The starting design is a 120-residue nanobody set against a strand and a neighbouring helix of its target, the molybdopterin synthase sulfur carrier subunit from Actinomycetota. Every complex here is a computed model, and every outcome is a prediction rather than a measurement.

Target sequence: MGRVPVQANGISVTVRYFAAARAAAGAESETVVVVRPGTTVGELVERLAVRGSRLAEVLSRCSYLCDGIAVRDETQSLRSGDTIDVLPPFSGG

Starting design: DVQLVESGGGLVQPGGSLRLSCAASGFLDPRSLFGWFRQAPGKEREFIGSISYNGDLIFYAVSEKGRFTISRDNSKNTLYLQMNSLRPEDTAVYYCAAFQRRGGKALDYWGQGTLVTVSS

Predicted complex (target, then binder):
Amino acid sequence: MGRVPVQANGISVTVRYFAAARAAAGAESETVVVVRPGTTVGELVERLAVRGSRLAEVLSRCSYLCDGIAVRDETQSLRSGDTIDVLPPFSGG
Amino acid sequence: DVQLVESGGGLVQPGGSLRLSCAASGFLDPRSLFGWFRQAPGKEREFIGSISYNGDLIFYAVSEKGRFTISRDNSKNTLYLQMNSLRPEDTAVYYCAAFQRRGGKALDYWGQGTLVTVSS
């Protein structure tokens, strides 16, 4: 379990990267501390995409699970302990 | 336009601590990311963690297991990496980076790196 960051008042979620998303992110998973209440899955993905054009491109084609359940509505808020799986499509591309 | 300068690297014994600093100059959008990466000899560059410039999101690679903490000072132009319980496997060149998007374009900025050696 990772340490709580310096600004420890936020919620903590885990992002797990699969297949091409793993290479693009440079990590298999990461912990995200969400300091602002009400941050949504969609906002999180948008903020991850800032980290580089390769990751942004991959994320634009991914689907997402939250605790194993498909995210159909990206406006759902993140909650502490959530696990977000980043699943690129298998395209053979 | 954005320039990043790392400092604080050096030789440290296993179990020790170091704090790396990254001084940034130039304009960064509040939603930009400040991040730390490292690269050991013969390995791919590895993400350590990042923080948004406005502080609303902090990201850590799980592989660090809570030993590393990212912070910034109140000026928001200096990023820190506090590294504790250092191991020989942490020996690498550590890079500060800033990432932002303007008009849909990714703008990535990198420092020159600072060497951290963990050895007896």

Numbering runs sequentially along each chain, not by an antibody scheme. Binder residues Asp56, Ile58, Tyr60 and Val62, in CDR2 and the adjoining framework, pair backbone to backbone with target Val35, Val33, Thr31 and Ser29. Binder Leu57 and Phe59 lie between the strand and the helix, while CDR1 and CDR3 meet the helix around target Arg47, Val50 and Arg51. Each variant makes one mutation in the template, the best binder design so far.

Problem: With Tyr53 to Asn in CDR2, is binding to the target tightened or loosened?

Solution: Tightened, by the look of the prediction. Neither side chain keeps a steady hold on the target, so the contacts do not explain the gain. Asn53 enters the template.

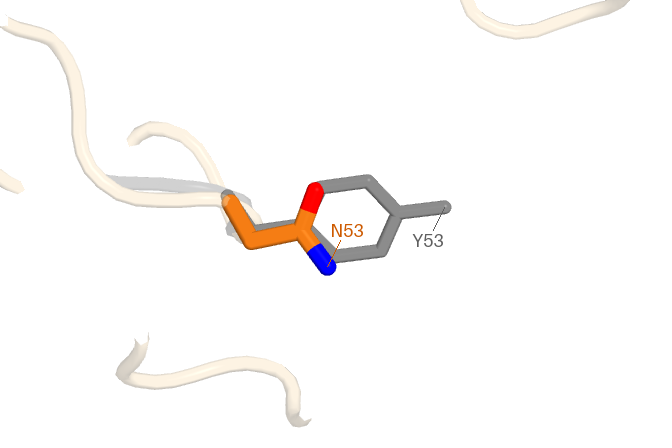
Tyr53 to Asn, with the old side chain gray and the new one orange; target residues, blue in close-ups, are too distant to appear here. In every panel, a dashed line is a polar contact in that particular model; only those that persist from model to model count as bonds in the text.

Problem: Does Leu57 to Met in CDR2 improve binding, or is it a liability?

Solution: Neither; it is predicted to be neutral. Leucine rests against target Val34 and Arg47, and methionine also reaches Val32 and Leu44. The cost of ordering a more flexible chain may cancel the extra contact. Leu57 stays.

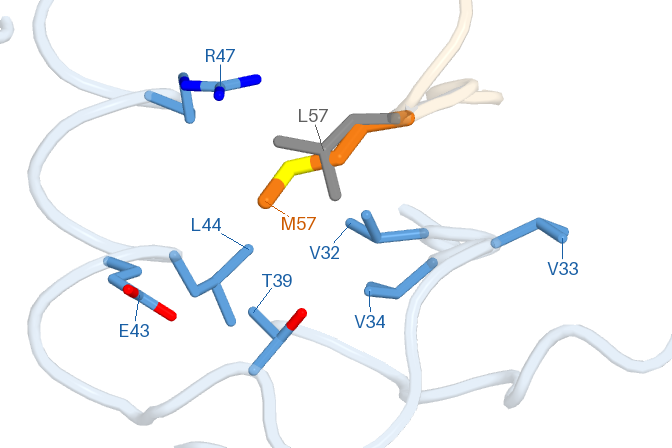
Leu57 to Met among target Val32, Val34, Leu44 and Arg47.

Problem: Gln100 to Met in CDR3: good idea or bad idea for binding?

Solution: Bad idea; predicted binding drops. Both side chains only graze target Val50. A backbone hydrogen bond between binder Arg31 and target Arg47 disappears, though it need not be the cause. Gln100 stays.

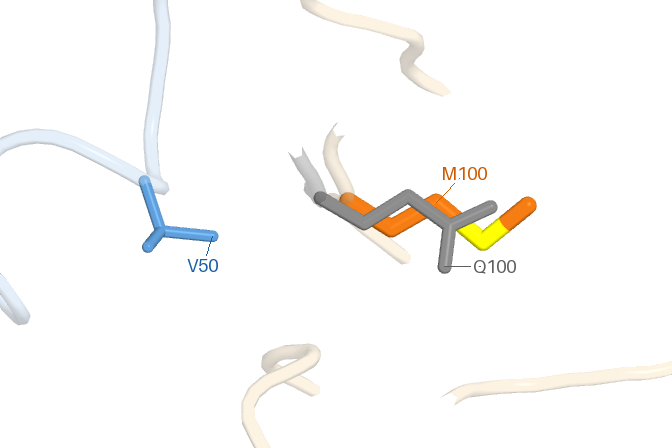
Gln100 to Met beside target Val50.

Problem: How is binding affected by Phe59 to Arg in CDR2?

Solution: Negatively, in the model. Arginine keeps the ring's contacts with target Val32 and Leu48 and adds a salt bridge to Glu30, but brings its charge close to target Arg51, which loses contact with binder Leu33. This greasy patch probably suits an uncharged ring better, and Phe59 remains.

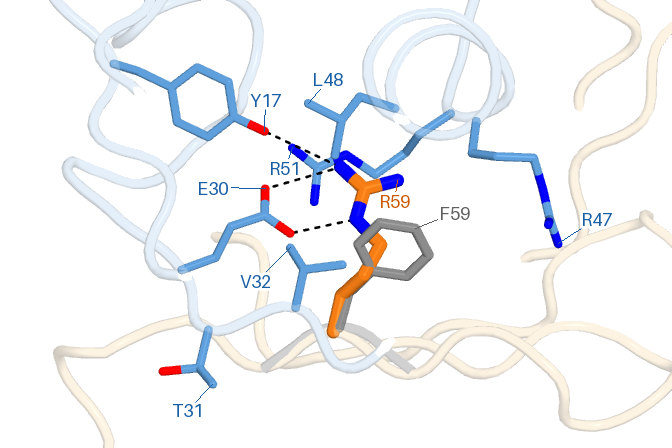
Phe59 to Arg among target Glu30, Val32, Leu48 and Arg51.

Problem: Does Gln100 to Thr make the nanobody a weaker binder?

Solution: Yes, it is predicted to be weaker. Threonine, like glutamine, scarcely meets target Val50, so the contacts offer no explanation. The template keeps glutamine.

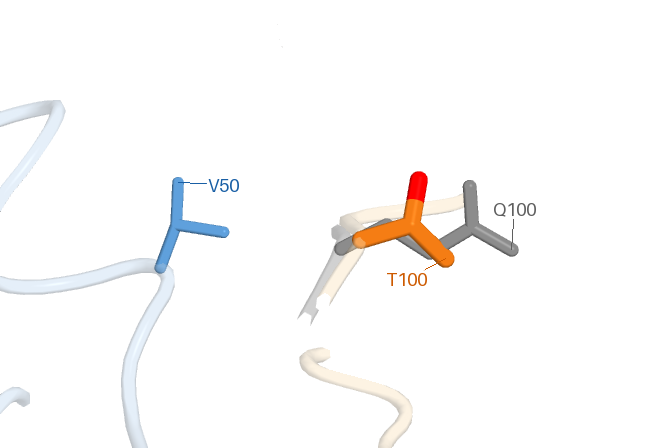
Gln100 to Thr beside target Val50.

Problem: Will the target be bound less tightly after Asp56 to Ser in CDR2?

Solution: Yes, far less tightly, by prediction. Serine preserves the backbone hydrogen bond with target Val35 but cannot replace aspartate's salt bridge to Arg47. The backbone bond between binder Val62 and target Ser29 also goes. A negative charge seems useful beside these target arginines, and Asp56 stays.

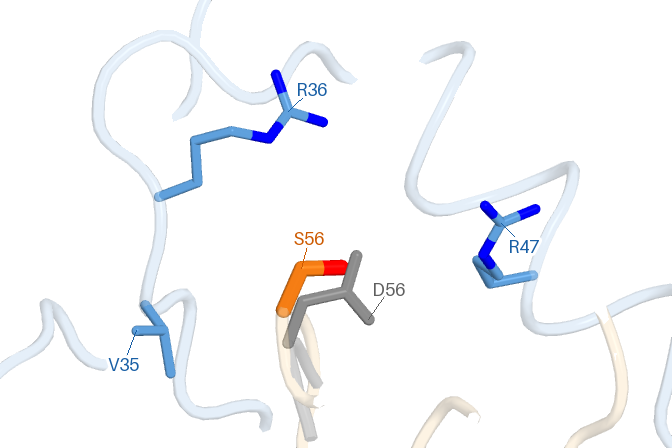
Asp56 to Ser near target Val35, Arg36 and Arg47.

Problem: With Ala106 to His in CDR3, is binding tightened or loosened?

Solution: Seemingly neither, as modelled. Alanine touches target Ser53; histidine adds Val50 and Gly52 and hydrogen-bonds to the Ala49 backbone. Binder Arg31 loses its backbone bond with target Arg47, perhaps offsetting those gains. The template is unchanged.

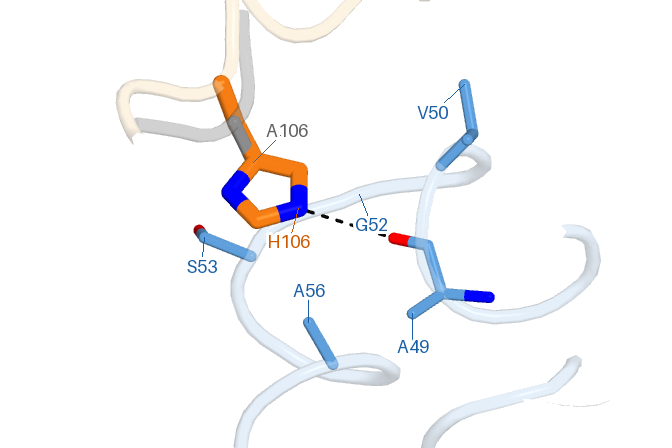
Ala106 to His beside target Ala49, Val50, Gly52 and Ser53.

Problem: Does Gln100 to Tyr improve binding, or is it a liability?

Solution: It is a predicted liability, and is not kept. Contact with target Val50 remains marginal. Elsewhere, binder Phe59 gains contact with target Glu30, while binder Arg31 loses its backbone bond with target Arg47. Since methionine, threonine and tyrosine all do worse, glutamine may help indirectly by shaping CDR3.

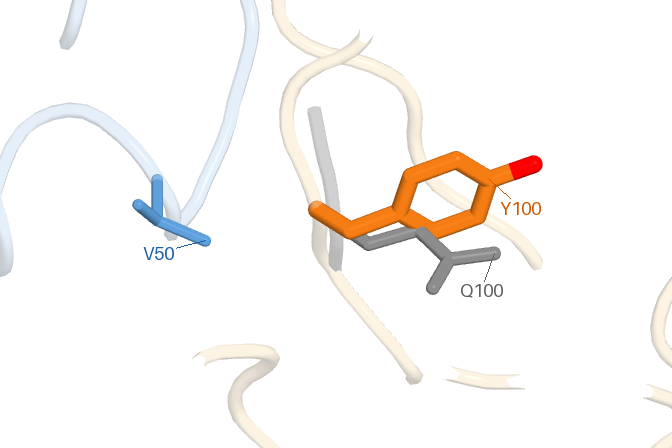
Gln100 to Tyr beside target Val50.

Problem: Phe99 to Ile in CDR3: good idea or bad idea for binding?

Solution: Bad idea; computed binding drops. The ring covers target Val50, Arg51 and Gly52, whereas isoleucine misses Gly52 and the nanobody shifts. Binder Leu57 and Ile58 gain hydrophobic contacts, but target Arg47 loses its salt bridge with binder Asp56 and its packing and hydrogen bond with binder Arg31. The exchange appears unfavorable, and the template stands.

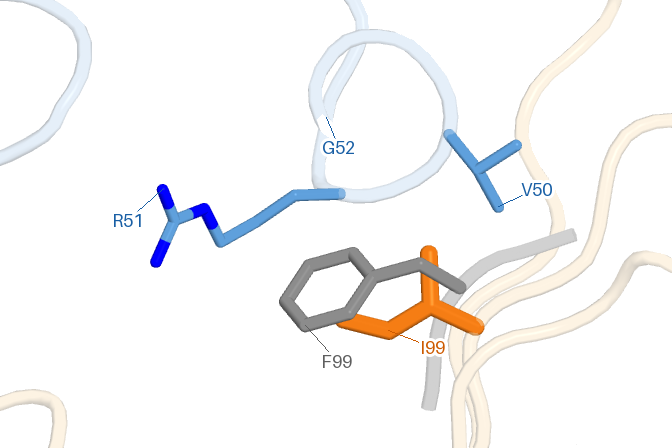
Phe99 to Ile near target Val50, Arg51 and Gly52.

Problem: How is binding affected by Asp56 to Gly?

Solution: Very negatively, the prediction says. Aspartate bonds to the target's Val35 backbone and pairs with Arg47, but the glycine variant cannot be placed reliably, so its contacts are unknown. Lost charge and a floppier loop are plausible causes. Asp56 stays.

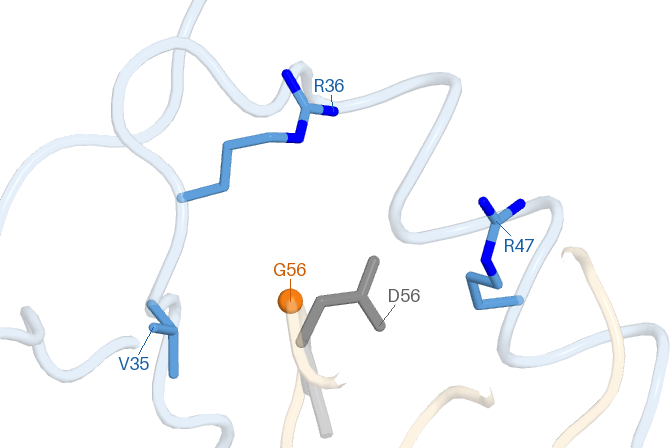
Asp56 to Gly with target Val35, Arg36 and Arg47.

Problem: Does Asp56 to Glu make the nanobody a weaker binder?

Solution: Yes, far weaker in the model. Glutamate keeps the charge and the backbone bond with target Val35, but its salt bridge goes to Arg36 instead of Arg47. Taken with serine and glycine, this suggests that aspartate's short reach matters along with its charge. Aspartate is retained.

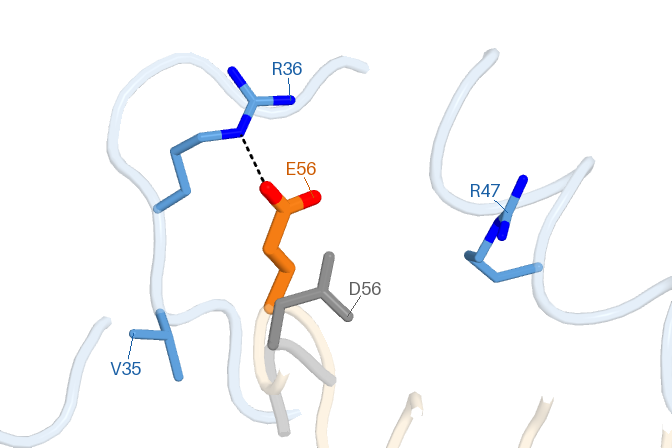
Asp56 to Glu near target Val35, Arg36 and Arg47.

Problem: Will the target be bound less tightly after Asn54 to Tyr in CDR2?

Solution: Yes, a far looser hold is predicted. Asparagine only brushes target Arg47, and the tyrosine variant yields no trustworthy arrangement to inspect. The large ring might crowd the interface or distort the CDR2 turn. Asn54 remains.

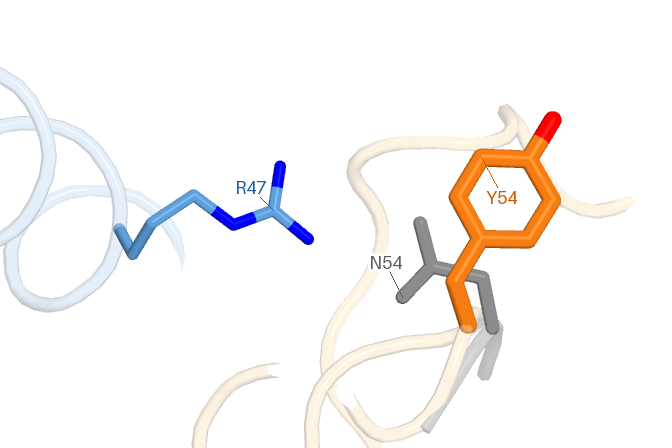
Asn54 to Tyr with target Arg47.

Problem: With Phe99 to Lys, is binding tightened or loosened?

Solution: Tightened, by the look of the model. Lysine gives up the ring's contacts with target Val50 and Gly52, but still lies along Arg51 and now hydrogen-bonds to its backbone. The nanobody shifts, bringing binder Leu57 onto target Thr39 and Leu44, and binder Ile58 onto target Val35. Binder Asp56 loses its salt bridge to target Arg47, and binder Val62 its backbone bond with target Ser29. Isoleucine also causes a shift but has no side-chain donor, so lysine's hydrogen bond may make the difference. Lys99 joins Asn53 in the template.

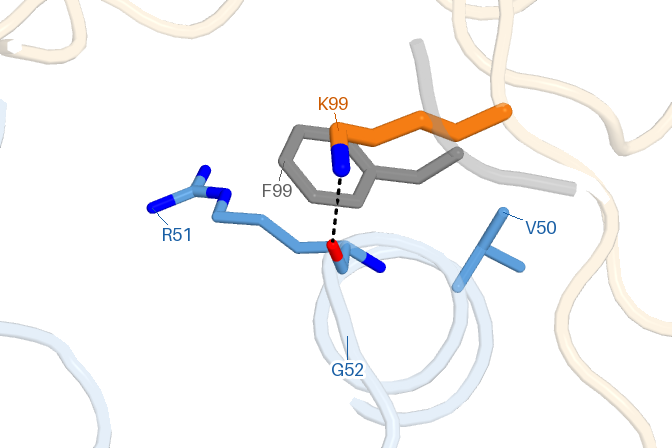
Phe99 to Lys near target Val50, Arg51 and Gly52.

Problem: Does Asp108 to Ser in CDR3 improve binding, or is it a liability?

Solution: Neither; the computed effect is neutral. Neither residue engages the target consistently, and a new contact between binder Ala106 and target Gly52 brings no evident benefit. Asp108 stays.

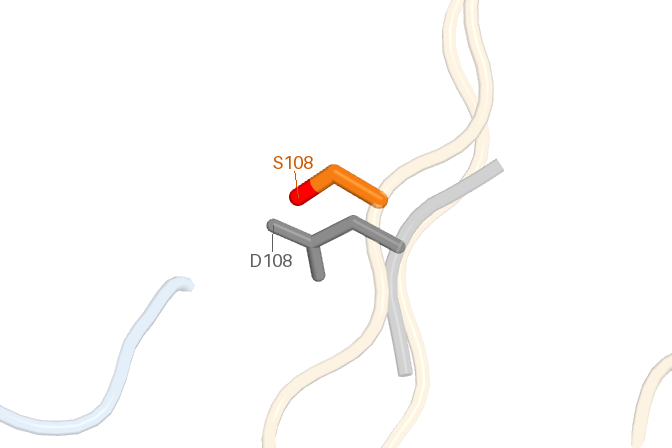
Asp108 to Ser, with no target residue near enough to draw.

Problem: Leu57 to Ile: good idea or bad idea for binding?

Solution: Bad idea; binding is expected to drop. Leucine now touches target Val32, Val34, Thr39, Leu44 and Arg47, while isoleucine keeps only Thr39 and Arg47. Branching nearer the backbone seems to withdraw it from the hydrophobic residues, and the restored salt bridge between binder Asp56 and target Arg47 does not compensate. Leu57 stays.

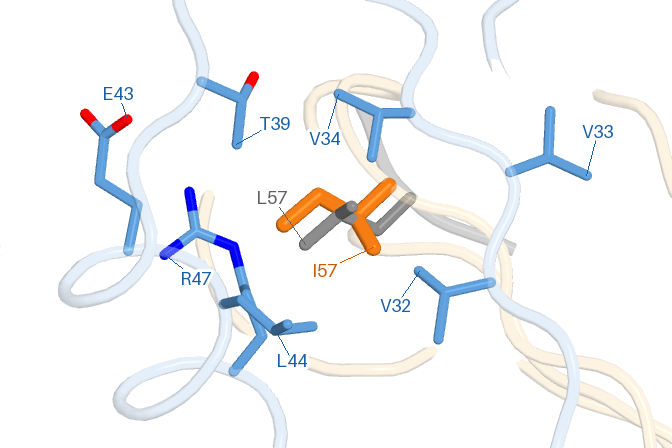
Leu57 to Ile among target Val32, Val34, Thr39, Leu44 and Arg47.

Problem: How is binding affected by Ser52 to Arg in CDR2?

Solution: Very negatively, as computed. Serine lightly touches target Arg47, and the arginine variant has no dependable placement. A long, positive side chain beside that target arginine could bring both crowding and repulsion. Ser52 remains.

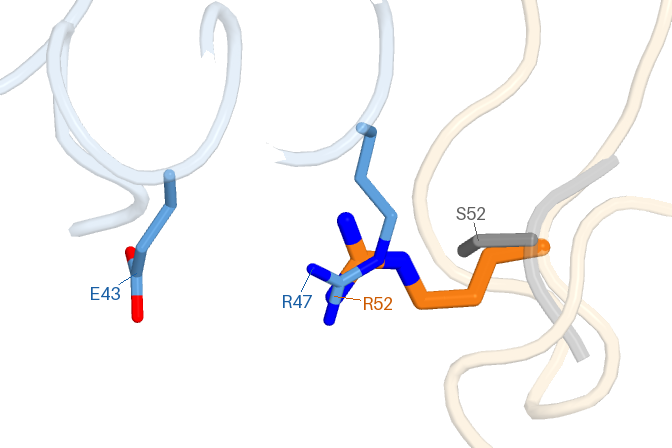
Ser52 to Arg, laid onto the template's pose, near target Glu43 and Arg47.

Problem: Does Ala106 to Tyr make the nanobody a weaker binder?

Solution: No, a stronger one is predicted. Alanine now hardly reaches target Ser53, whereas tyrosine spreads over Val50, Gly52 and Ser53 and hydrogen-bonds to the Ala49 backbone. Binder Arg101 lets go of target Val50. Histidine reaches the same residues without benefit in the earlier template, so either tyrosine's larger ring or the presence of Lys99 may matter. Tyr106 enters the template.

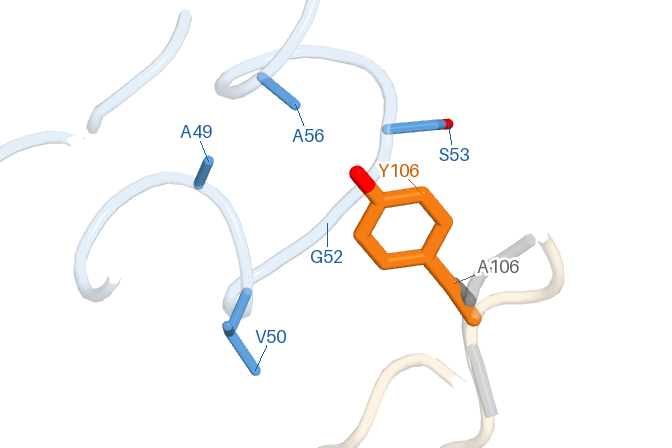
Ala106 to Tyr beside target Ala49, Val50, Gly52 and Ser53.

Problem: Will the target be bound less tightly after Leu57 to Tyr?

Solution: Yes, far less tightly in the model. Tyrosine keeps leucine's contacts with target Val34, Thr39, Leu44 and Arg47 and adds Val32, and binder Val62 regains its bond with target Ser29. However, binder Asp56 loses a salt bridge it now makes with target Arg36, and binder Ile58 and Phe59 part from target Val35 and Leu44, respectively. The ring probably dislodges its neighbours. Leu57 stays.

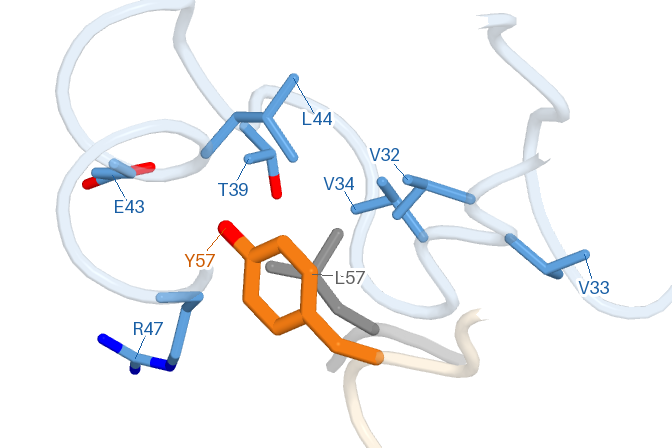
Leu57 to Tyr among target Val32, Val34, Thr39, Leu44 and Arg47.

Problem: With Ser52 to Thr, is binding tightened or loosened?

Solution: Seemingly neither, by prediction. Both side chains sit against target Arg47, so the extra methyl group appears tolerated without helping. The template keeps serine.

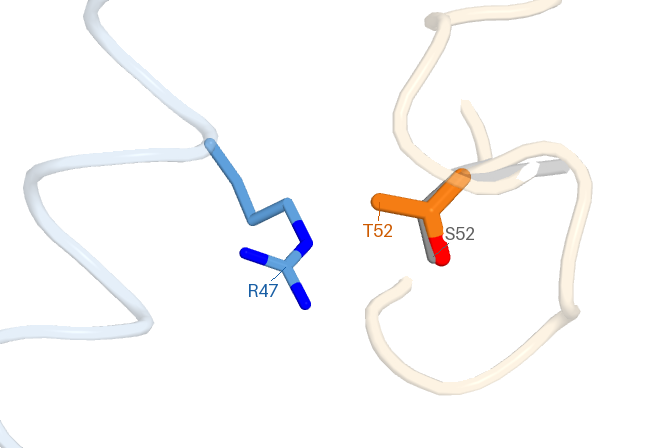
Ser52 to Thr beside target Arg47.

The best design carries Tyr53 to Asn, Phe99 to Lys and Ala106 to Tyr. It is predicted to bind far better than the starting design, and its interface is modelled with confidence.

Final design: DVQLVESGGGLVQPGGSLRLSCAASGFLDPRSLFGWFRQAPGKEREFIGSISNNGDLIFYAVSEKGRFTISRDNSKNTLYLQMNSLRPEDTAVYYCAAKQRRGGKYLDYWGQGTLVTVSS

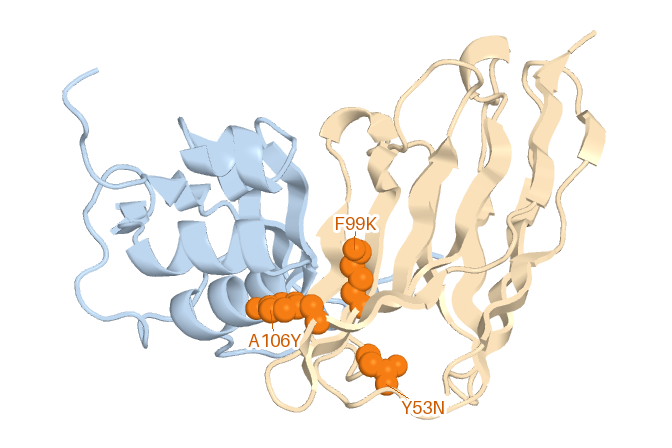
The final complex, with the target pale blue, the binder pale orange and the mutated side chains Asn53, Lys99 and Tyr106 as orange spheres.

Against this target, the predictions favor backbone pairing of binder positions 56, 58 and 60 with target Val35, Val33 and Thr31, supported by hydrophobic Leu57 and Phe59 between strand and helix. Binder position 56 does best as aspartate, which in the final design pairs with target Arg36. Along the helix, binder Arg31 forms a salt bridge with target Glu46 and binder Leu33 covers target Val50 and Arg51, though neither binder residue is tested by mutation. Near the helix's end, the models favor side chains that both pack and hydrogen-bond to the target backbone, as binder Lys99 and Tyr106 do.

Elsewhere in the binder, the predictions favor a small serine or threonine at 52, asparagine at 53 and 54, and glutamine at 100. They argue against arginine at 52 or 59, tyrosine at 54 or 57, isoleucine at 57 or 99, and removing or lengthening the acidic side chain at 56.